The target was RsxB, a subunit of a bacterial electron transport complex, and the binder was an antibody Fv.

Target sequence: MSRKNKGKNKVTVYPDWCKGCGICVEFCPGKVLGLSLEGKAVVEREEDCIRCGFCELHCPDFAIVVSDKEPMENGLSEKDAETAPPKKKAGKGA

Starting antibody: VH: QVQLVQSGAEVKKPGASVKVSCKAFGYTFTSRAIHWVRQAPGQGLEWVGWILPYTGKTNYAQKFQGRVTMTRDTSISTAYMELSRLRSDDTAVYYCARSSDPTSGLAIWGQGTMVTVSS VL: DIQMTQSPSSVSASVGDRVTIACRASESVNILLNWYQQRPGKAPQLLIYAADNLQSGVPSRFSGSGSGTDFTLTINSLQPEDFATYYCQQFMSLSFTFGGGTKLEIK

Predicted complex (target, then binder):
Amino acid sequence: MSRKNKGKNKVTVYPDWCKGCGICVEFCPGKVLGLSLEGKAVVEREEDCIRCGFCELHCPDFAIVVSDKEPMENGLSEKDAETAPPKKKAGKGA
Amino acid sequence: QVQLVQSGAEVKKPGASVKVSCKAFGYTFTSRAIHWVRQAPGQGLEWVGWILPYTGKTNYAQKFQGRVTMTRDTSISTAYMELSRLRSDDTAVYYCARSSDPTSGLAIWGQGTMVTVSS
Amino acid sequence: DIQMTQSPSSVSASVGDRVTIACRASESVNILLNWYQQRPGKAPQLLIYAADNLQSGVPSRFSGSGSGTDFTLTINSLQPEDFATYYCQQFMSLSFTFGGGTKLEIK
């Protein structure tokens, strides 16, 4: 694994599962994660994730997932847009 | 200036306990883990455990489970390591160290505390 | 606990030599491996973090490489201050184990 993985990762925390142990925040090599006011893990520097696997492996609550960052699409999605993907406007099939 | 300052040398008999302190200066004490690492005379480094001062959560090397307790007092920015049921092979220098930013590497080390266990 | 094995346990070299020190993990640690230098009578000092990143203030003659289970510290053109003991340490597991050390001695 090299630093060439930066910028290619989506880091998702499910706060309803997170109990705030602080392990992922403390030991993240890129300091991608921080603690919210509620004491839950939150994503602060997603672009610095190197996809080392530490946070997923050691989260006792299974509250963190690292996945591939999707390319931004032309045309906006109305539902869930962690990275503001545009709604698809391809074709006239609207 | 970021600094970790440890308590002074200790001489103990077998079967006793020792409690080493590590006072933090120059940063927010609760923002970083404190690790404890020991080194017997002429030997290599041995990781003992860490404490997360914000929560008090700890993790210990398997070898020390049941004999080591790590605590902290956030009001005085101080971490502690207590080792019980001492034996002669616990004779070592005990270091506290802080993880660094942006990595988990131990960039800041205390000066070390010599603990000698002898009859 | 993940076991870290360093080789050689000691090496003799001269000023100006190039030295390579190996560290092997019992299971993959990805790139989550640090290198430390310890001079006699002193606390250890961080040299390299996350396999290949030089800590601030560390001379460029030091370099690290590797991933997974096999890692290397290389010192180019040894200087008198480089005669010390070198340790690797993994931080992939929550038990942050060190290697046994490699003592670098003047020939």

The site combined helical target residues, including E26, F27, F54 and H58, with loop residues such as P29, K31 and C52. The heavy chain lay mainly against E26, F27 and K31, and the light chain around C52, F54 and H58. Numbering runs sequentially along each chain, without an antibody scheme. All structures and binding outcomes here were computed, not measured.

Heavy-chain R32->H + D101->Y lowered predicted binding relative to the starting antibody, the initial baseline. In CDR-H1, histidine removed a positive charge from beside target K31 and only grazed target E26. In CDR-H3, tyrosine still lay against K31 but could not replace the aspartate's salt bridge. Losing that charge pair may have outweighed any relief from repulsion.

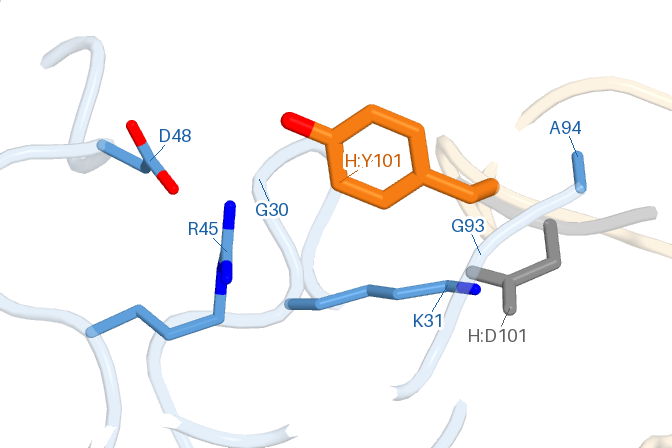
Heavy-chain D101->Y is shown near target K31 and R45, with the old side chain gray, the new one orange and target residues blue. Each close-up shows one of several predicted models, with close polar atoms joined by dashes; the text follows the consensus of the predictions, so the two can differ.

With heavy-chain P102->Y + light-chain F96->W, the modelled grip neither tightened nor loosened, so the baseline stayed. The proline had rested on target K31, whereas tyrosine only skimmed P29, K31 and R45. In CDR-L3, tryptophan preserved the aromatic contact with target F27. Elsewhere, light-chain L94 gained contact with F27 and heavy-chain L52 lost contact with target E26, suggesting a roughly even trade.

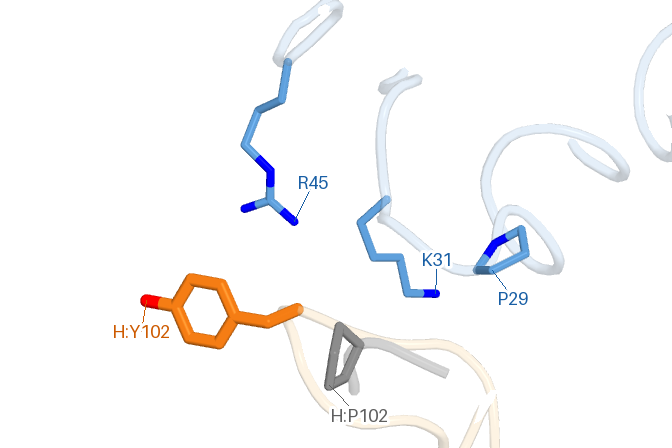
Heavy-chain P102->Y is shown with target P29, K31 and R45.

For heavy-chain S104->P + light-chain S93->N, the prediction was a decrease in binding. Proline settled against target F27 and P29, where serine had made little contact, while light-chain position 93 remained at the fringe of target F54 and H58. These contacts did not explain the loss.

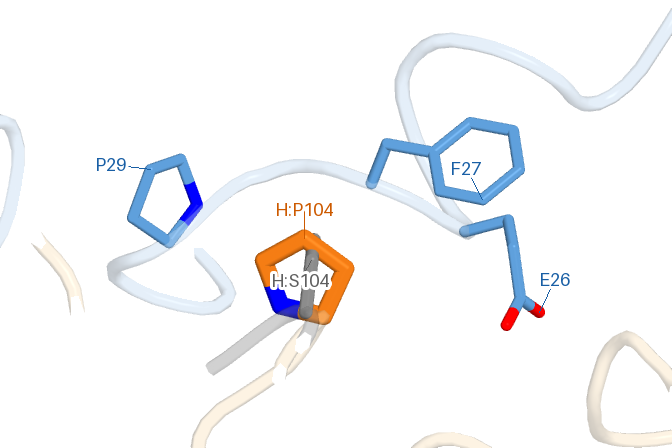
Heavy-chain S104->P is shown with target E26, F27 and P29.

Heavy-chain S99->R + light-chain F96->W reduced computed binding. The CDR-H3 serine had hydrogen-bonded to target E26; arginine leaned on that residue and bonded to its backbone. Tryptophan again kept the contact with target F27. Two larger side chains may have crowded neighbouring target residues, although the contacts offered no clear cause.

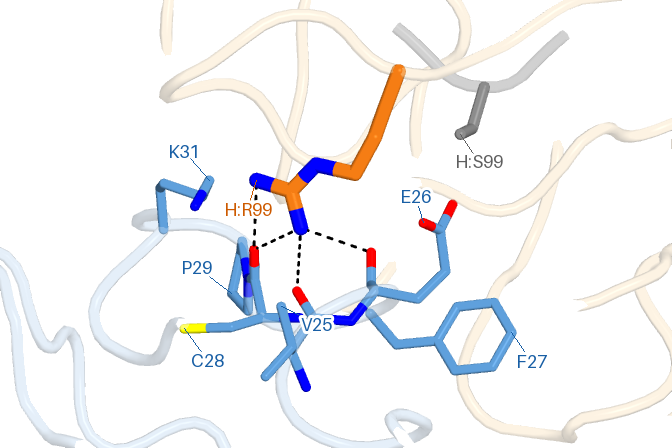
Heavy-chain S99->R is shown with target E26, F27, C28 and K31.

The predicted grip of the heavy-chain K57->I + light-chain M92->I variant was about the same, and neither mutation was kept. In CDR-H2, position 57 exchanged target I23 for C21, another nonpolar partner. Light-chain position 92 retained its hydrogen bond to target H58, which came from the antibody backbone and so needed no particular side chain.

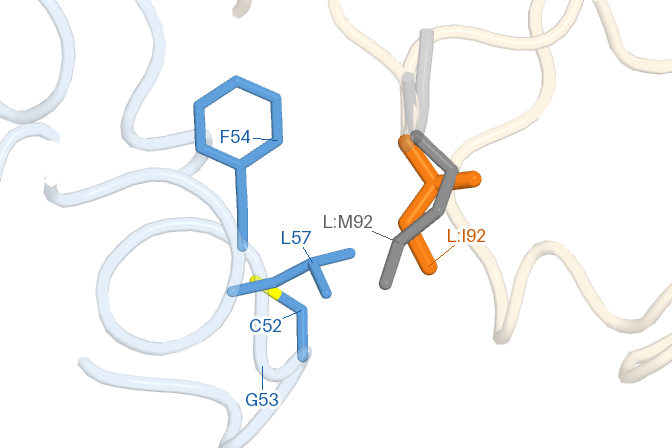
Light-chain M92->I is shown with target C52, G53, F54 and L57.

For light-chain M92->G + F96->V, expected binding went down. Even glycine kept the backbone bond to target H58, but valine scarcely reached target F27, against which phenylalanine had packed. Light-chain F91 picked up contact with F27, apparently too little to make up for the two smaller side chains.

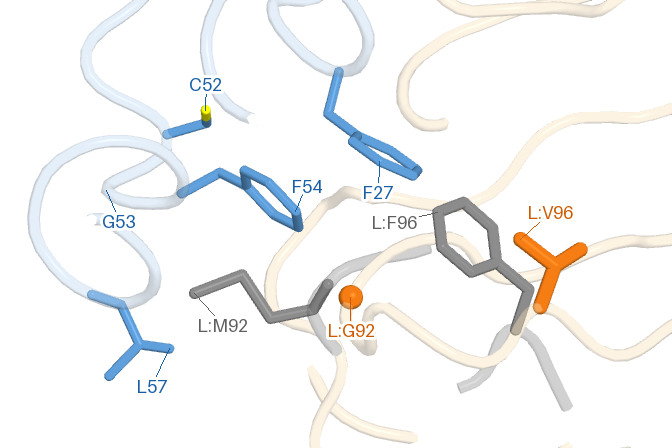
Light-chain M92->G + F96->V is shown with target F27, G53 and F54.

Heavy-chain L52->W + D101->Y weakened predicted binding. The CDR-H2 leucine had covered target E26 and F27, while the bulkier tryptophan lay against G22 and L35. Tyrosine gained packing and a hydrogen bond with target R45 but gave up the K31 salt bridge. Heavy-chain H35 also made new contacts with E26 and F27, yet the additions seemed worth less than the interactions they replaced.

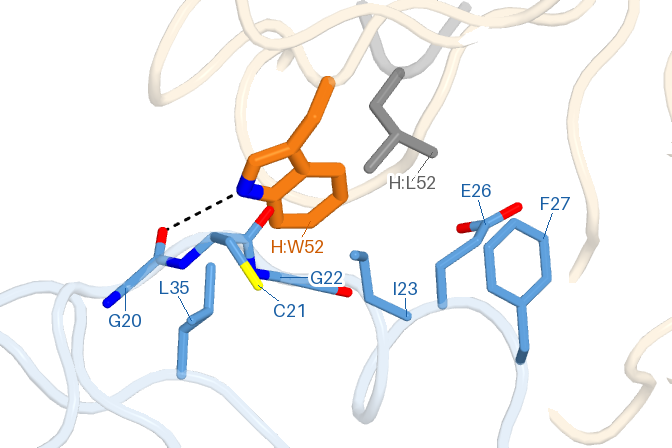
Heavy-chain L52->W is shown with target G22, E26, F27 and L35.

With heavy-chain S99->R + light-chain N53->D, the modelled grip tightened, and this variant became the baseline. In place of serine's bond to target E26, arginine hydrogen-bonded to the backbone of E26, C28 and P29, and lay against K31 despite their like charges. Its broad guanidinium group is well suited to a cluster of backbone carbonyls.

In CDR-L2, asparagine had only brushed target R3, whereas aspartate formed a salt bridge with target K4. Heavy-chain S104 also gained contact with target P29, and light-chain L94 with F27. Since the same arginine had fared worse alongside light-chain W96, its value probably depended on its surroundings, and neither mutation could take sole credit.

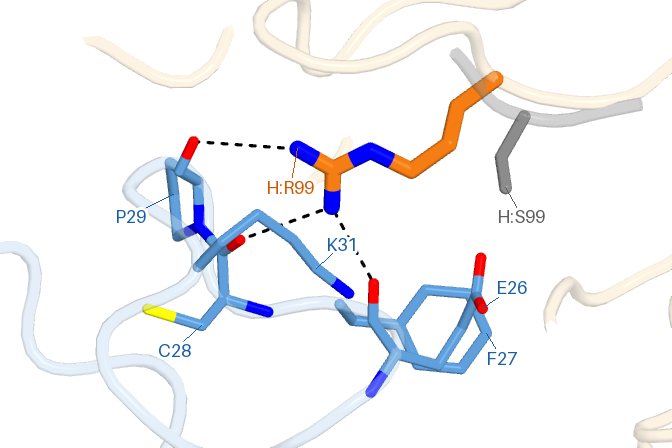
Heavy-chain S99->R is shown with target E26, C28, P29 and K31.

Against this new baseline, heavy-chain D101->Q + S104->F gave a predicted decrease in binding. The aspartate, now resting on target K31 without a salt bridge, became a glutamine that hardly reached it. Phenylalanine met target P29 just as serine had. The cost may have come from removing a negative charge near K31, from added bulk, or from both.

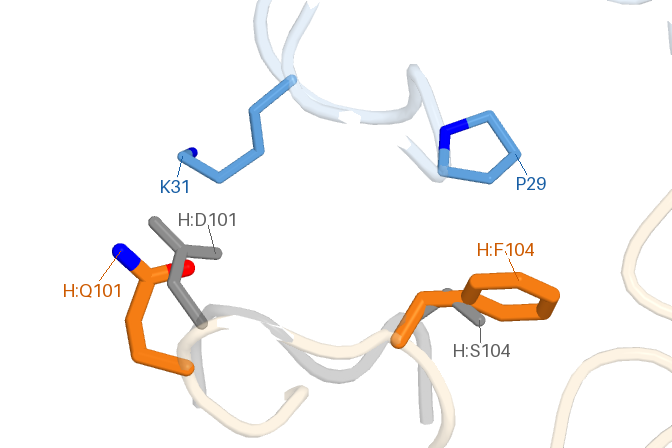
Heavy-chain D101->Q + S104->F is shown with target P29 and K31.

Heavy-chain R99->G + light-chain F96->L lowered computed binding. Neither new residue held a lasting contact, so the arginine's bonds to the target backbone and the phenylalanine's packing against target F27 both vanished. Heavy-chain A33 and L52 also lost F27, and S104 lost target P29. New contacts with F27 from heavy-chain H35 and S104 apparently did not compensate.

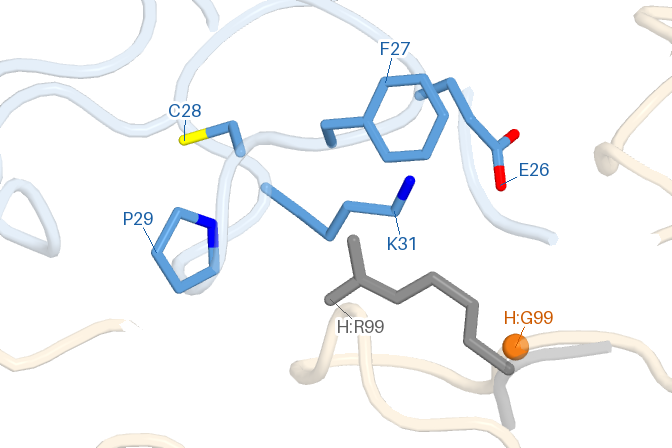
Heavy-chain R99->G is shown with target E26, C28 and P29.

The predicted grip of the heavy-chain R32->H + light-chain F91->G variant tightened, and both mutations joined the baseline. Histidine, only grazing target E26, removed a positive charge near target K31, this time with heavy-chain D101 intact. That relief may have mattered more with heavy-chain R99 also close to the lysine. In CDR-L3, glycine surrendered the ring's contact with target P29 and merely skimmed F54. It may have freed space for its neighbours, but the two effects were not separated.

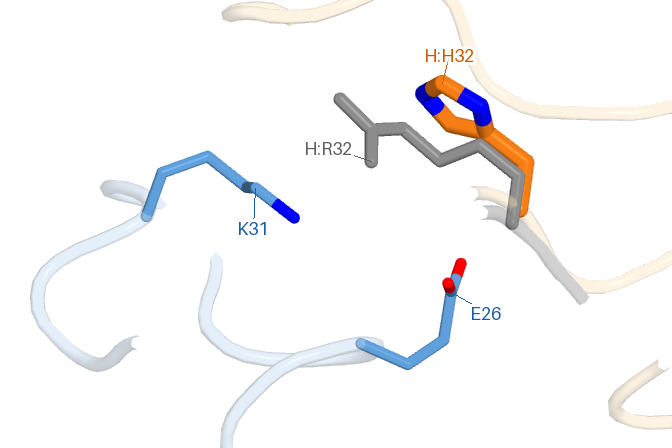
Heavy-chain R32->H is shown with target E26 and K31.

For heavy-chain P102->Y + S104->A, essentially no change in binding was predicted, and the baseline stood. Proline now sat at the edge of target P29, whereas tyrosine lay against K31 and R45; alanine kept serine's contact with P29. Light-chain A50 gained a backbone hydrogen bond to target K4, but heavy-chain D101 lost K31 and light-chain M92 lost target G53. Gains and losses plausibly cancelled.

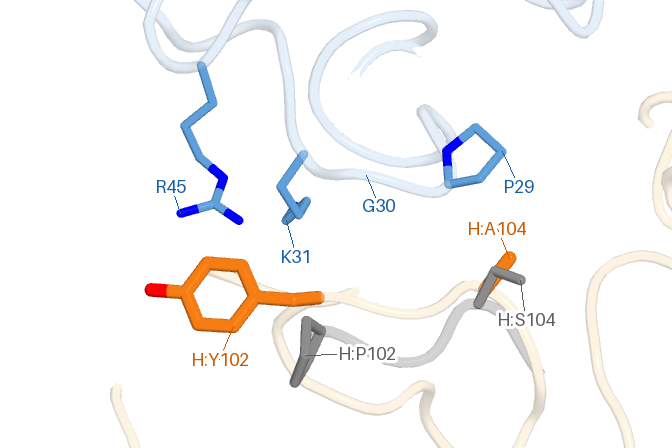
Heavy-chain P102->Y + S104->A is shown with target P29, K31 and R45.

Heavy-chain P102->Y + T103->N kept expected binding steady and was not carried forward. Tyrosine again reached target K31 and R45, and position 103, previously without a stable partner, formed a backbone-to-backbone hydrogen bond with target P29. Meanwhile, heavy-chain R99 and D101 stopped packing against K31, and light-chain L32 against P29. The new contacts seemed to displace existing ones.

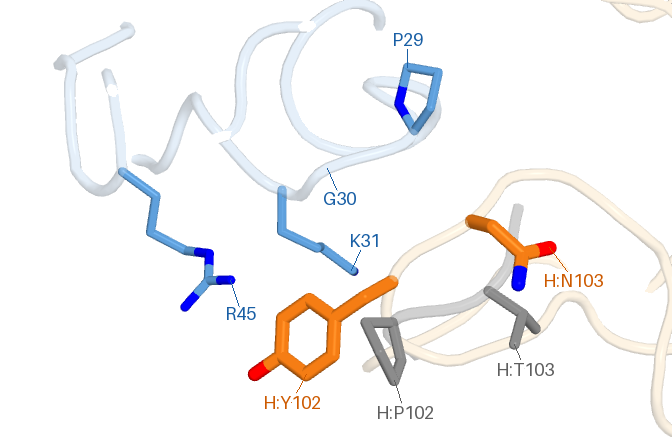
Heavy-chain P102->Y + T103->N is shown with target P29, K31 and R45.

With heavy-chain R99->S + light-chain M92->L, the modelled grip loosened sharply. Serine lost the arginine's hydrogen bonds and did not recover its original bond to target E26. Leucine kept the backbone bond to target H58 while shifting its packing from G53 to F54 and L57, and light-chain L32 lost target P29. The missing arginine was the likeliest cause, although leucine may have contributed.

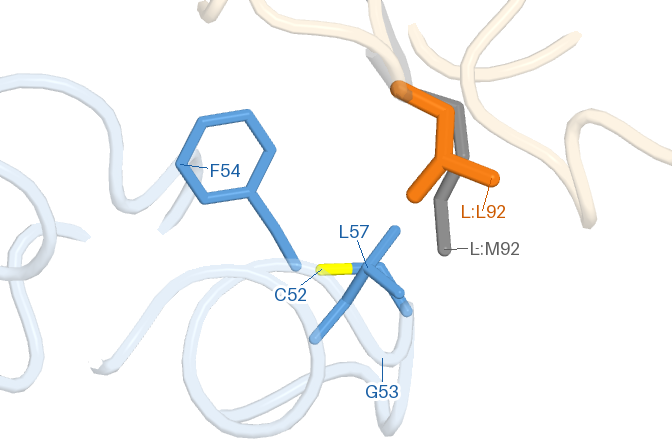
Light-chain M92->L is shown with target G53, F54 and L57.

For heavy-chain R99->S + S104->A, the computed change in binding was a decrease. Serine again found no lasting partner, while alanine stayed against target P29. Heavy-chain D101 regained its salt bridge with target K31, and the backbone of light-chain A50 bonded to target K4, without closing the gap. Because the alanine had been tolerated in another pairing, the loss again pointed to the arginine.

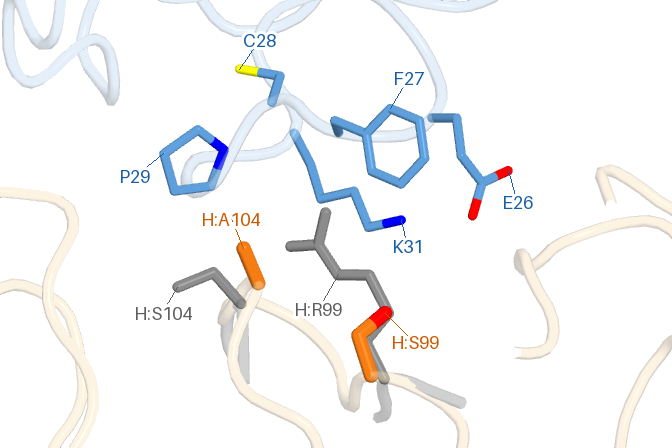
Heavy-chain R99->S + S104->A is shown with target E26, C28, P29 and K31.

The best design overall carried heavy-chain R32->H + S99->R and light-chain N53->D + F91->G. It was predicted to bind far better than the starting antibody, with moderate confidence in the modelled interface.

Final antibody: VH: QVQLVQSGAEVKKPGASVKVSCKAFGYTFTSHAIHWVRQAPGQGLEWVGWILPYTGKTNYAQKFQGRVTMTRDTSISTAYMELSRLRSDDTAVYYCARRSDPTSGLAIWGQGTMVTVSS VL: DIQMTQSPSSVSASVGDRVTIACRASESVNILLNWYQQRPGKAPQLLIYAADDLQSGVPSRFSGSGSGTDFTLTINSLQPEDFATYYCQQGMSLSFTFGGGTKLEIK

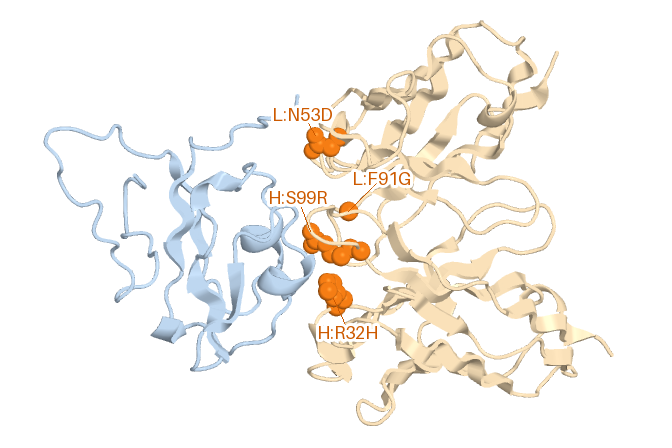
The final complex is shown with the target pale blue, the antibody pale orange and side chains that differ from the start as orange spheres.

Taken together, the predictions favored an arginine at heavy-chain position 99, placed to hydrogen-bond to the backbone of target E26, C28 and P29. Near target K31, they favored keeping acidic heavy-chain D101 and dropping the positive charge at heavy-chain position 32, a change that came with glycine at light-chain position 91. Target K4 paired with acidic light-chain D52 and D53.

Target F27 and F54 suited aromatic and aliphatic partners, supplied by heavy-chain A33, W50 and L52 and light-chain L32, L94 and F96, while the backbone of light-chain position 92 held target H58. The predictions went against variants that removed heavy-chain R99, replaced heavy-chain D101 or lost the aromatic ring at light-chain position 96, although each such change came with a second mutation. They showed no advantage for extra CDR-H3 contacts through a tyrosine at position 102.